The target is S-ribosylhomocysteine lyase (LuxS) from Prevotellaceae, or possibly one domain of it. The site is mainly a face of β-sheet with its neighbouring loops, and the starting design is a 92-residue minibinder.

Target sequence: MEKIESFKVNHLDLHRGVYVSRFDDYGGHKVTTIDIRVCRPYEDATMPAPAIHTIEHLGATFLRQMSSLDKNIIYFGPMGCQTGFYLVLSGAFTSHEVLPAIKEMFKYIANFEGALPGGTEQECGNCYFHDLRRARKIAHNFFNEILINPGIRNLNYPK

Starting binder: MTAKELAELINEEENRNLLAKFLGGGPEKFVIAKVQEDEGDLILIIFDGKNILVLVFTEEEAEEYDEETIEDFLKKVAEEYKEELERRLASN

In silico complex, binder last:
Amino acid sequence: MEKIESFKVNHLDLHRGVYVSRFDDYGGHKVTTIDIRVCRPYEDATMPAPAIHTIEHLGATFLRQMSSLDKNIIYFGPMGCQTGFYLVLSGAFTSHEVLPAIKEMFKYIANFEGALPGGTEQECGNCYFHDLRRARKIAHNFFNEILINPGIRNLNYPK
Amino acid sequence: MTAKELAELINEEENRNLLAKFLGGGPEKFVIAKVQEDEGDLILIIFDGKNILVLVFTEEEAEEYDEETIEDFLKKVAEEYKEELERRLASN
Repeated sequence: MEKIESFKVNHLDLHRGVYVSRFDDYGGHKVTTIDIRVCRPYEDATMPAPAIHTIEHLGATFLRQMSSLDKNIIYFGPMGCQTGFYLVLSGAFTSHEVLPAIKEMFKYIANFEGALPGGTEQECGNCYFHDLRRARKIAHNFFNEILINPGIRNLNYPK
Repeated sequence: MTAKELAELINEEENRNLLAKFLGGGPEKFVIAKVQEDEGDLILIIFDGKNILVLVFTEEEAEEYDEETIEDFLKKVAEEYKEELERRLASN
């Protein structure tokens, strides 16, 4: 615990990408927290909440049912700042080791054509809405602009 | 409270004991970890010797609580933990 620190990330320099934000060890149980940063926190518009909800739903489905990480998934969910997602894994992982699964997850979301719970934007009055069209666009852009061919800045926190 | 301040409060012995009580065990069974991001999310990783579960609260959710209402927050954490554990068991 005390050996692993939250990095003080310079948000002005933070890019889009897949980062290891934290390692923890709980009595020999290693845990890796991954920062899936879809938007640059200072420079890009945040993701709309309905699109985030759709990405979370489809991403969790993919990770648990169709990925090589399925037995290691502890948690997948959005950041409150609406610029990315947390992925918490049982085990010690690097960005390079996680990247293939994340890449395929966003490809899956970008090409998804099935039905979602709720099905439409208005199915349940006070329930969370999905926005599949926006979710596909966000996933498509992140996959093609970043995940297909990431540079060092997309896999390692600045400085 | 900020997410960082709430995390520090949760880790005080009396609050860890209280959370363990709500979880249905003793404090020696539960390892509670927190991760603070620069944006203020509170991440609780709860290890009960067998299961590792994660709960995430935003800065806005954390700010709803203080030292006077910490017990209400710990009950919420315990309820969410139990719901998640039940969900995992039902999928087996």

All structures and binding changes here are computed by a model that predicts each variant's interface, and none is measured.

Initially, the binder's second and third strands lie against target Tyr26, His29, Ile74, Tyr75, Tyr86 and Val88, while a binder loop reaches target His11. Replacements always refer to the binder, and each trial is compared with the template, meaning the best design so far.

The first trial, p.Val35Phe, is predicted to be beneficial and becomes the template. Neither side chain at this first-strand position touches the target consistently, so the effect is probably indirect. Nearby, binder Phe30 now meets target Tyr26, Lys34 meets target Arg22, and Asp38 hydrogen-bonds to target His11.

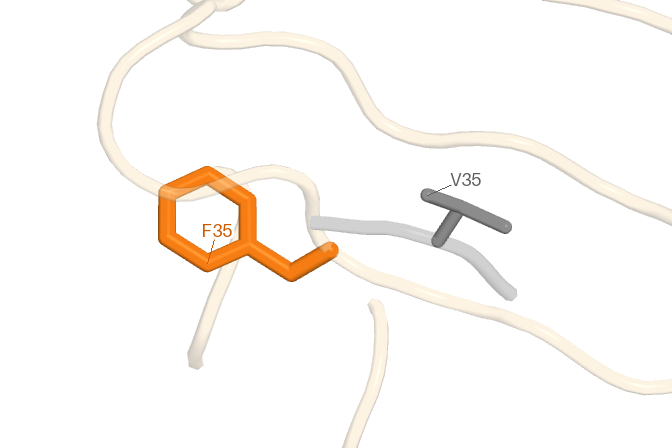
The p.Val35Phe site, with the old binder overlaid on the new pose, the old side chain gray and the new one orange; target residues, blue in these close-ups, are too distant to appear. In every panel, a dashed line is a polar contact in that particular model; the text follows the consensus of the predictions, so the two can differ.

Next, p.Ile43Met is predicted to be neutral, leaving the template unchanged. Both residues rest against target Tyr86, suggesting that this second-strand position accepts different hydrophobic shapes. Binder Asp38 and Glu39 lose their hydrogen bonds to target His11, while Gln36 gains one to target Arg22.

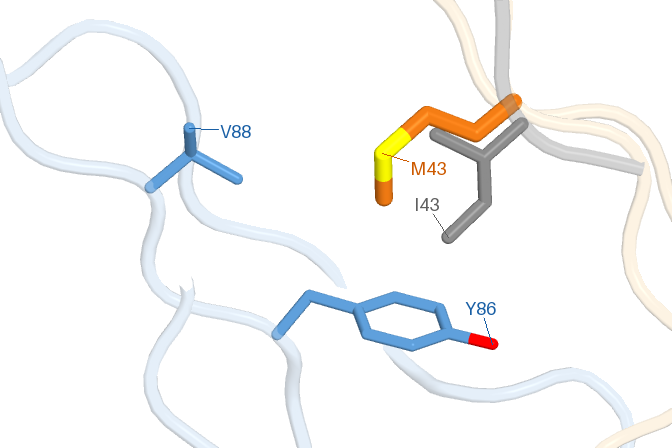
The p.Ile43Met replacement beside target Tyr86 and Val88.

With p.Glu39Asp + p.Ile43Arg, computed binding drops sharply, and no reliable complex emerges. In the template, loop residue Glu39 forms a salt bridge with target Arg37, hydrogen-bonds to His11 and lies along Met79, Cys81 and Tyr86, despite the like charge of target Asp35 nearby. Aspartate shortens that reach and arginine puts a charge at a hydrophobic contact, so either could be responsible.

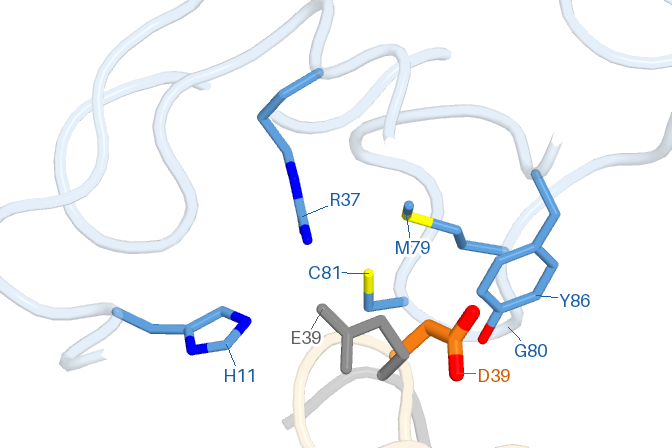
The p.Glu39Asp replacement, overlaid on the template's pose, with target His11, Arg37, Met79, Gly80, Cys81 and Tyr86.

On its own, p.Glu39Leu is predicted to be severely damaging, and the model cannot place the binder with confidence. Leucine offers nonpolar surface but no carboxylate for target Arg37, which suggests that hydrophobic contact is not enough here.

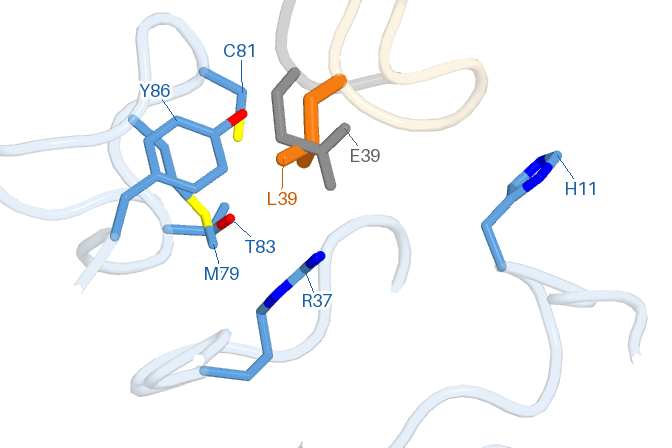
The p.Glu39Leu replacement among target His11, Arg37, Met79, Cys81, Thr83 and Tyr86.

For p.Glu39Asn, computed binding goes down, though less steeply. Asparagine still touches target Cys81 and hydrogen-bonds to Tyr86, while binder Asp38 takes over the salt bridge to Arg37. That rearrangement may soften the loss without matching glutamate's combination of length and charge.

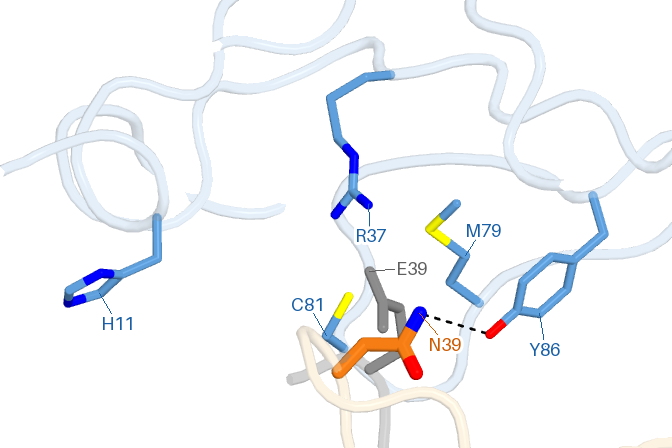
The p.Glu39Asn replacement with target His11, Arg37, Met79, Cys81 and Tyr86.

The combination p.Val31Glu + p.Asp38Pro + p.Ile43Phe is predicted to be tolerated, with no gain, and is not kept. In a shifted pose, Glu31 grazes target Tyr26, Pro38 meets target Phe7 instead of His11, and Phe43 maintains the Tyr86 contact. Target Tyr26 gains binder Phe47 as a partner but loses Phe30 and Ile32, so the changes may offset one another.

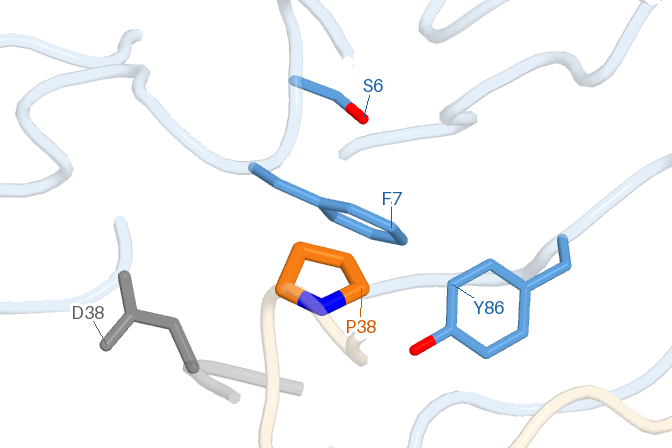
The p.Asp38Pro site, with the old binder overlaid on the new pose, near target Ser6, Phe7 and Tyr86.

The trial of p.Ile45Ser brings a large fall in computed binding. This second-strand isoleucine leans on target Tyr26. Serine still touches that residue and even adds a hydrogen bond, but the pose moves and the binder loop loses contacts with target His11 and Cys81. The hydrogen bond appears to be a poor exchange for nonpolar bulk.

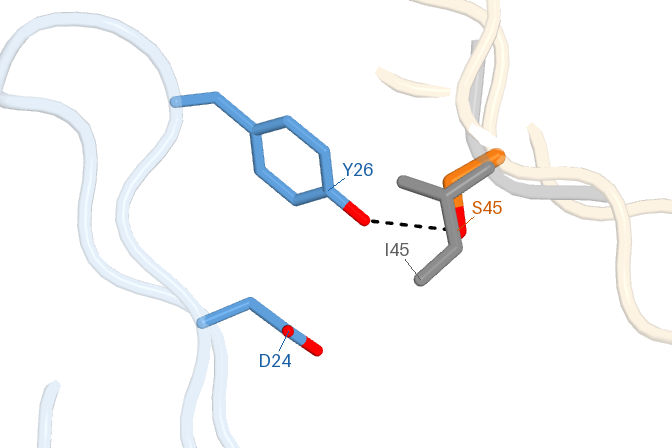
The p.Ile45Ser replacement next to target Asp24 and Tyr26.

Together, p.Lys34Phe + p.Glu39Ser are predicted to be deleterious. Phe34 stays against target Arg22 and removes a like-charge pairing, but gives up lysine's salt bridge to target Asp24. Ser39 touches target Met79 and hydrogen-bonds to Tyr86, without the bridge to Arg37. With two salt bridges gone, the cost cannot be assigned to either.

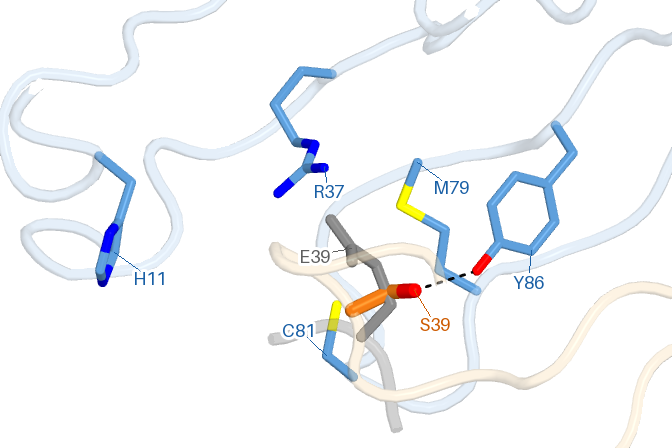
The p.Glu39Ser replacement with target His11, Arg37, Met79, Cys81 and Tyr86.

The single replacement p.Ile43Glu is predicted to be highly damaging, yielding no trustworthy binding arrangement. Since methionine is tolerated here, the likely problem is the cost of stripping water from a charged group against target Tyr86.

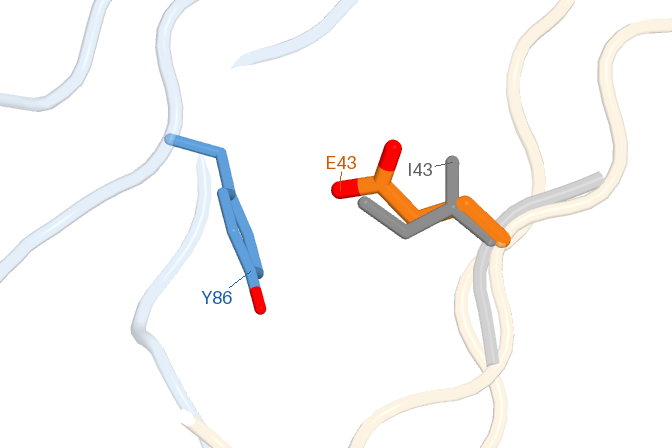
The p.Ile43Glu replacement, overlaid on the template's pose, beside target Tyr86.

With p.Phe30Met + p.Phe47Val, computed binding goes up, and both replacements enter the template. Position 30 loses its steady contact with target Tyr26, while position 47 moves from target His29 to Tyr26. The binder repositions, and its Gly49 backbone hydrogen-bonds to His29. Removing two large rings may let this edge settle better, though neither replacement is tested alone.

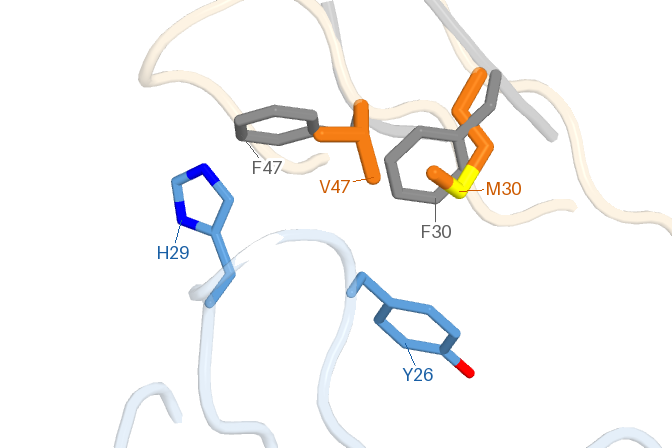
The p.Phe47Val and p.Phe30Met replacements with target Tyr26 and His29.

The trial of p.Gln36Trp + p.Glu39Met + p.Asp41Tyr is predicted to be strongly deleterious, and no dependable pose is found. All three original residues touch target Tyr86, and Asp41 hydrogen-bonds to both that tyrosine and the target Gly80 backbone. Crowding, loss of those bonds and loss of the Arg37 salt bridge could each contribute.

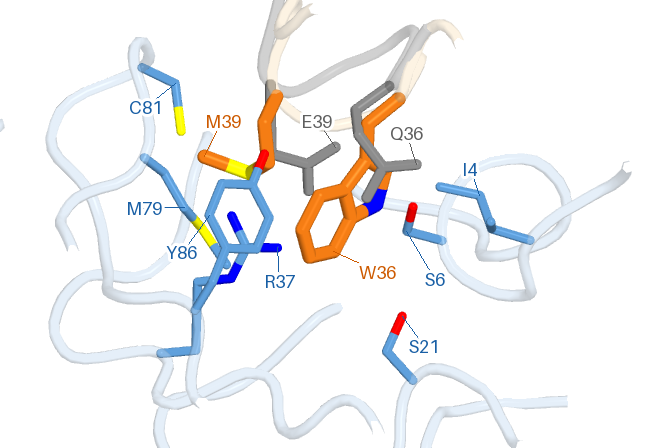
The p.Glu39Met and p.Gln36Trp replacements, overlaid on the template's pose, with target Ile4, Ser6, Ser21, Arg37, Met79, Cys81 and Tyr86.

Tested alone, p.Asp38Pro is predicted to be neutral and is not adopted. Proline remains against target His11 without aspartate's hydrogen bond, so that bond seems dispensable. Binder Glu39 also loses its contact with target Tyr86.

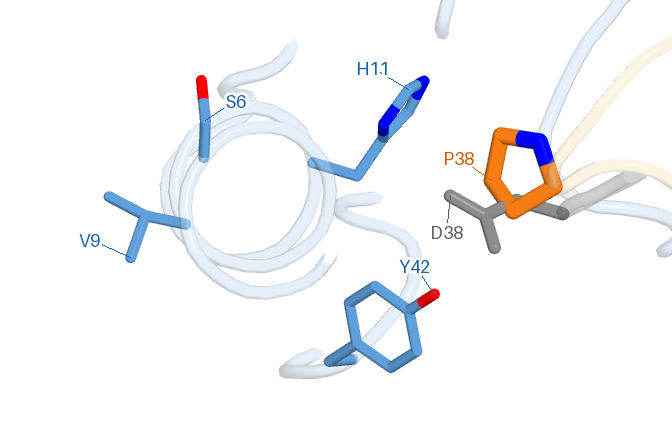
The p.Asp38Pro replacement near target Ser6, Val9, His11 and Tyr42.

For p.Glu37Met, computed binding goes down. The loop glutamate only brushes target Phe7, whereas methionine rests on Ser6. Binder Glu39 loses contact with target Tyr86, but that also happens in the preceding neutral trial, and the third strand actually gains contacts. These changes do not explain the decline.

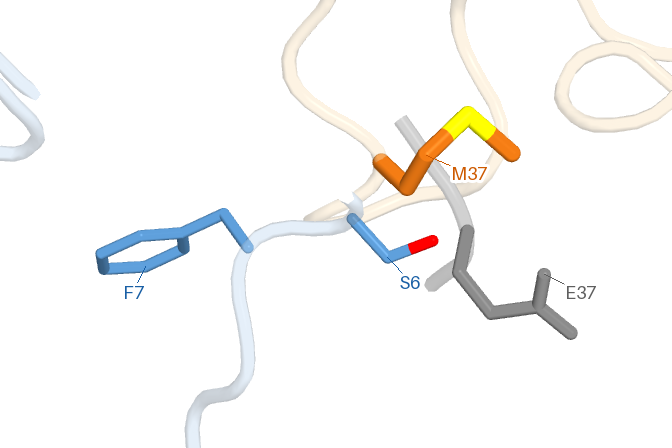
The p.Glu37Met replacement beside target Ser6 and Phe7.

The set p.Val47Trp + p.Val56Trp + p.Arg88Ile is predicted to be very damaging, leaving the binder's placement uncertain. In the template, Val47 meets target Tyr26, Val56 fits against Tyr75 and Tyr86, and Arg88, on the last helix, skims Ile74. Two tryptophans may be too bulky for these spaces, but the individual effects are unresolved.

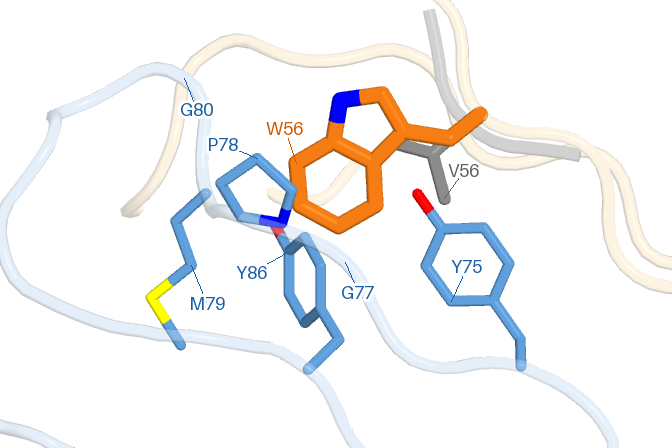
The p.Val56Trp replacement, overlaid on the template's pose, with target Tyr75, Gly77, Pro78, Met79, Gly80 and Tyr86.

With p.Glu39Arg + p.Leu53Asn + p.Arg88Lys, computed binding falls steeply and no credible complex forms. Binder Leu53 and Arg88 have only marginal contact with target Ile74. Reversing the charge that faces target Arg37 is the obvious suspect, although a polar residue at 53 might also disturb the binder's fold.

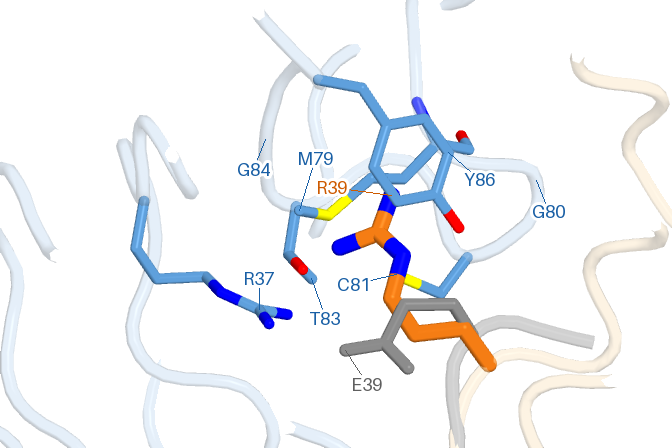
The p.Glu39Arg replacement, overlaid on the template's pose, with target Arg37, Met79, Gly80, Cys81, Thr83, Gly84 and Tyr86.

The pair p.Gln36Leu + p.Val47Phe is predicted to be strongly deleterious. Leu36 retains little of glutamine's contact with target Tyr86, while the restored Phe47 touches both Tyr26 and His29. The pose shifts, breaking hydrogen bonds from binder Lys34 to target Tyr26 and from Asp38 and Glu39 to His11. Either replacement could be unseating the binder.

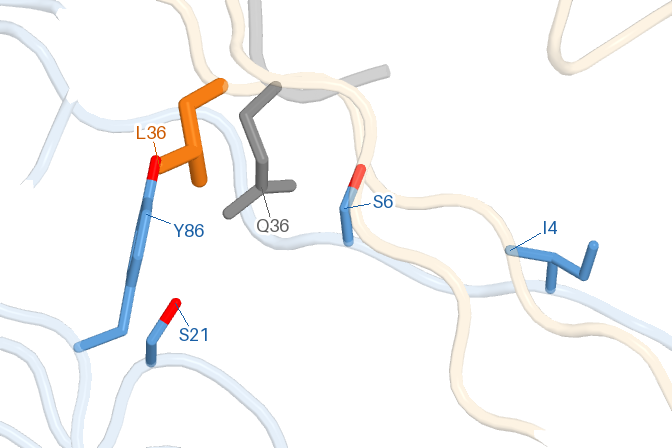
The p.Gln36Leu replacement with target Ile4, Ser6, Ser21 and Tyr86.

Next, p.Lys4Tyr + p.Asp38Pro + p.Ile43Phe is predicted to be advantageous, and all three join the template. Position 4, in the first helix, has no lasting target contact before or after. Pro38 sits against target His11 and Phe43 against Tyr86. Proline may stiffen the loop and phenylalanine may suit the tyrosine ring, but both appear in earlier neutral trials, so the source of the gain is unclear.

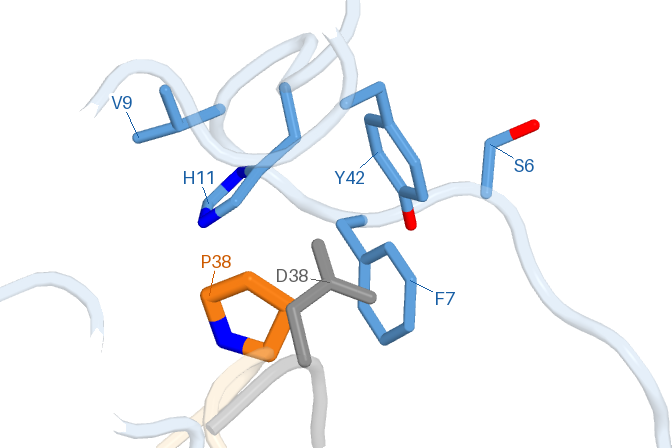
The p.Asp38Pro replacement with target Ser6, Phe7, Val9, His11 and Tyr42.

With p.Ile45Val + p.Arg88Lys, computed binding goes down, even though binder Phe43 gains a contact with target Thr33. Val45 still meets target Tyr26, and Lys88 lightly touches Ile73 and Ile74. Reduced bulk at 45 would fit the serine result, but the lysine may contribute too.

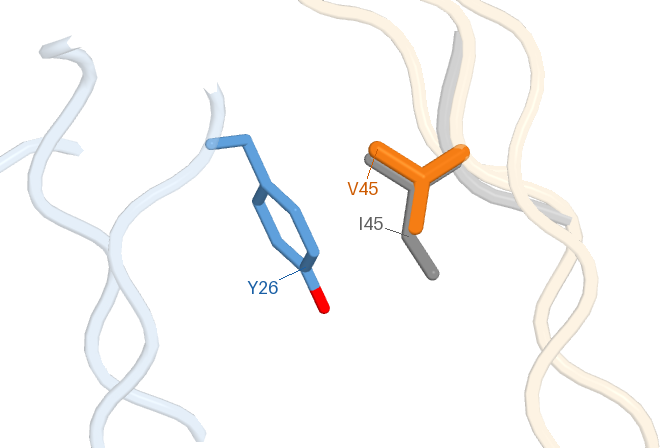
The p.Ile45Val replacement against target Tyr26.

The best design overall carries p.Lys4Tyr + p.Phe30Met + p.Val35Phe + p.Asp38Pro + p.Ile43Phe + p.Phe47Val. Its computed binding is far better than that of the starting design, and its interface is predicted with confidence.

Final binder: MTAYELAELINEEENRNLLAKFLGGGPEKMVIAKFQEPEGDLFLIIVDGKNILVLVFTEEEAEEYDEETIEDFLKKVAEEYKEELERRLASN

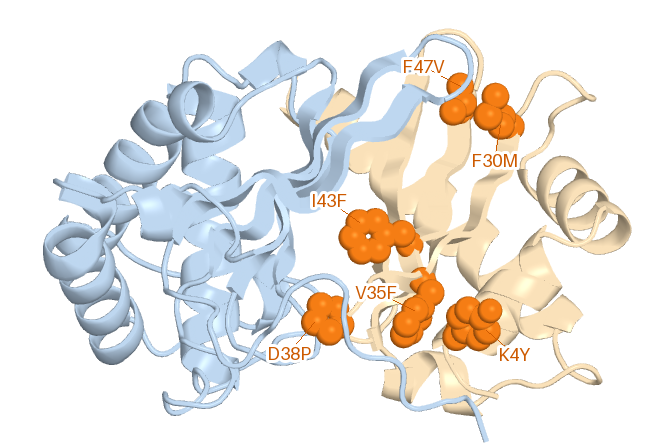
The final complex, with the target pale blue, the binder pale orange and side chains that differ from the start shown as orange spheres.

Against this target, the predictions favor a hydrophobic sheet face bordered by well-placed charges. The clearest preference is for binder Glu39, which pairs with target Arg37 and lies along Met79, Cys81 and Tyr86. Position 43 suits isoleucine, methionine or phenylalanine against target Tyr86, and position 45 does best with isoleucine against Tyr26.

In the final model, binder Met30, Ile32, Ile52, Val54 and Val56 extend that surface across target Tyr26, Ile74, Tyr75 and Tyr86, while Val47 and the Gly49 backbone meet His29. Binder Lys34 pairs with target Asp24, Gln36 hydrogen-bonds to Ser21, and Asp41 bonds to Gly80 and Tyr86, although none of these is tested alone. Position 38 accepts proline beside target His11.

The predictions argue against replacing Glu39, putting a charge at 43, or using a small polar residue at 45. Less certainly, since the evidence comes from combined replacements, they also disfavor bulky aromatics at 36, 41, 47 and 56.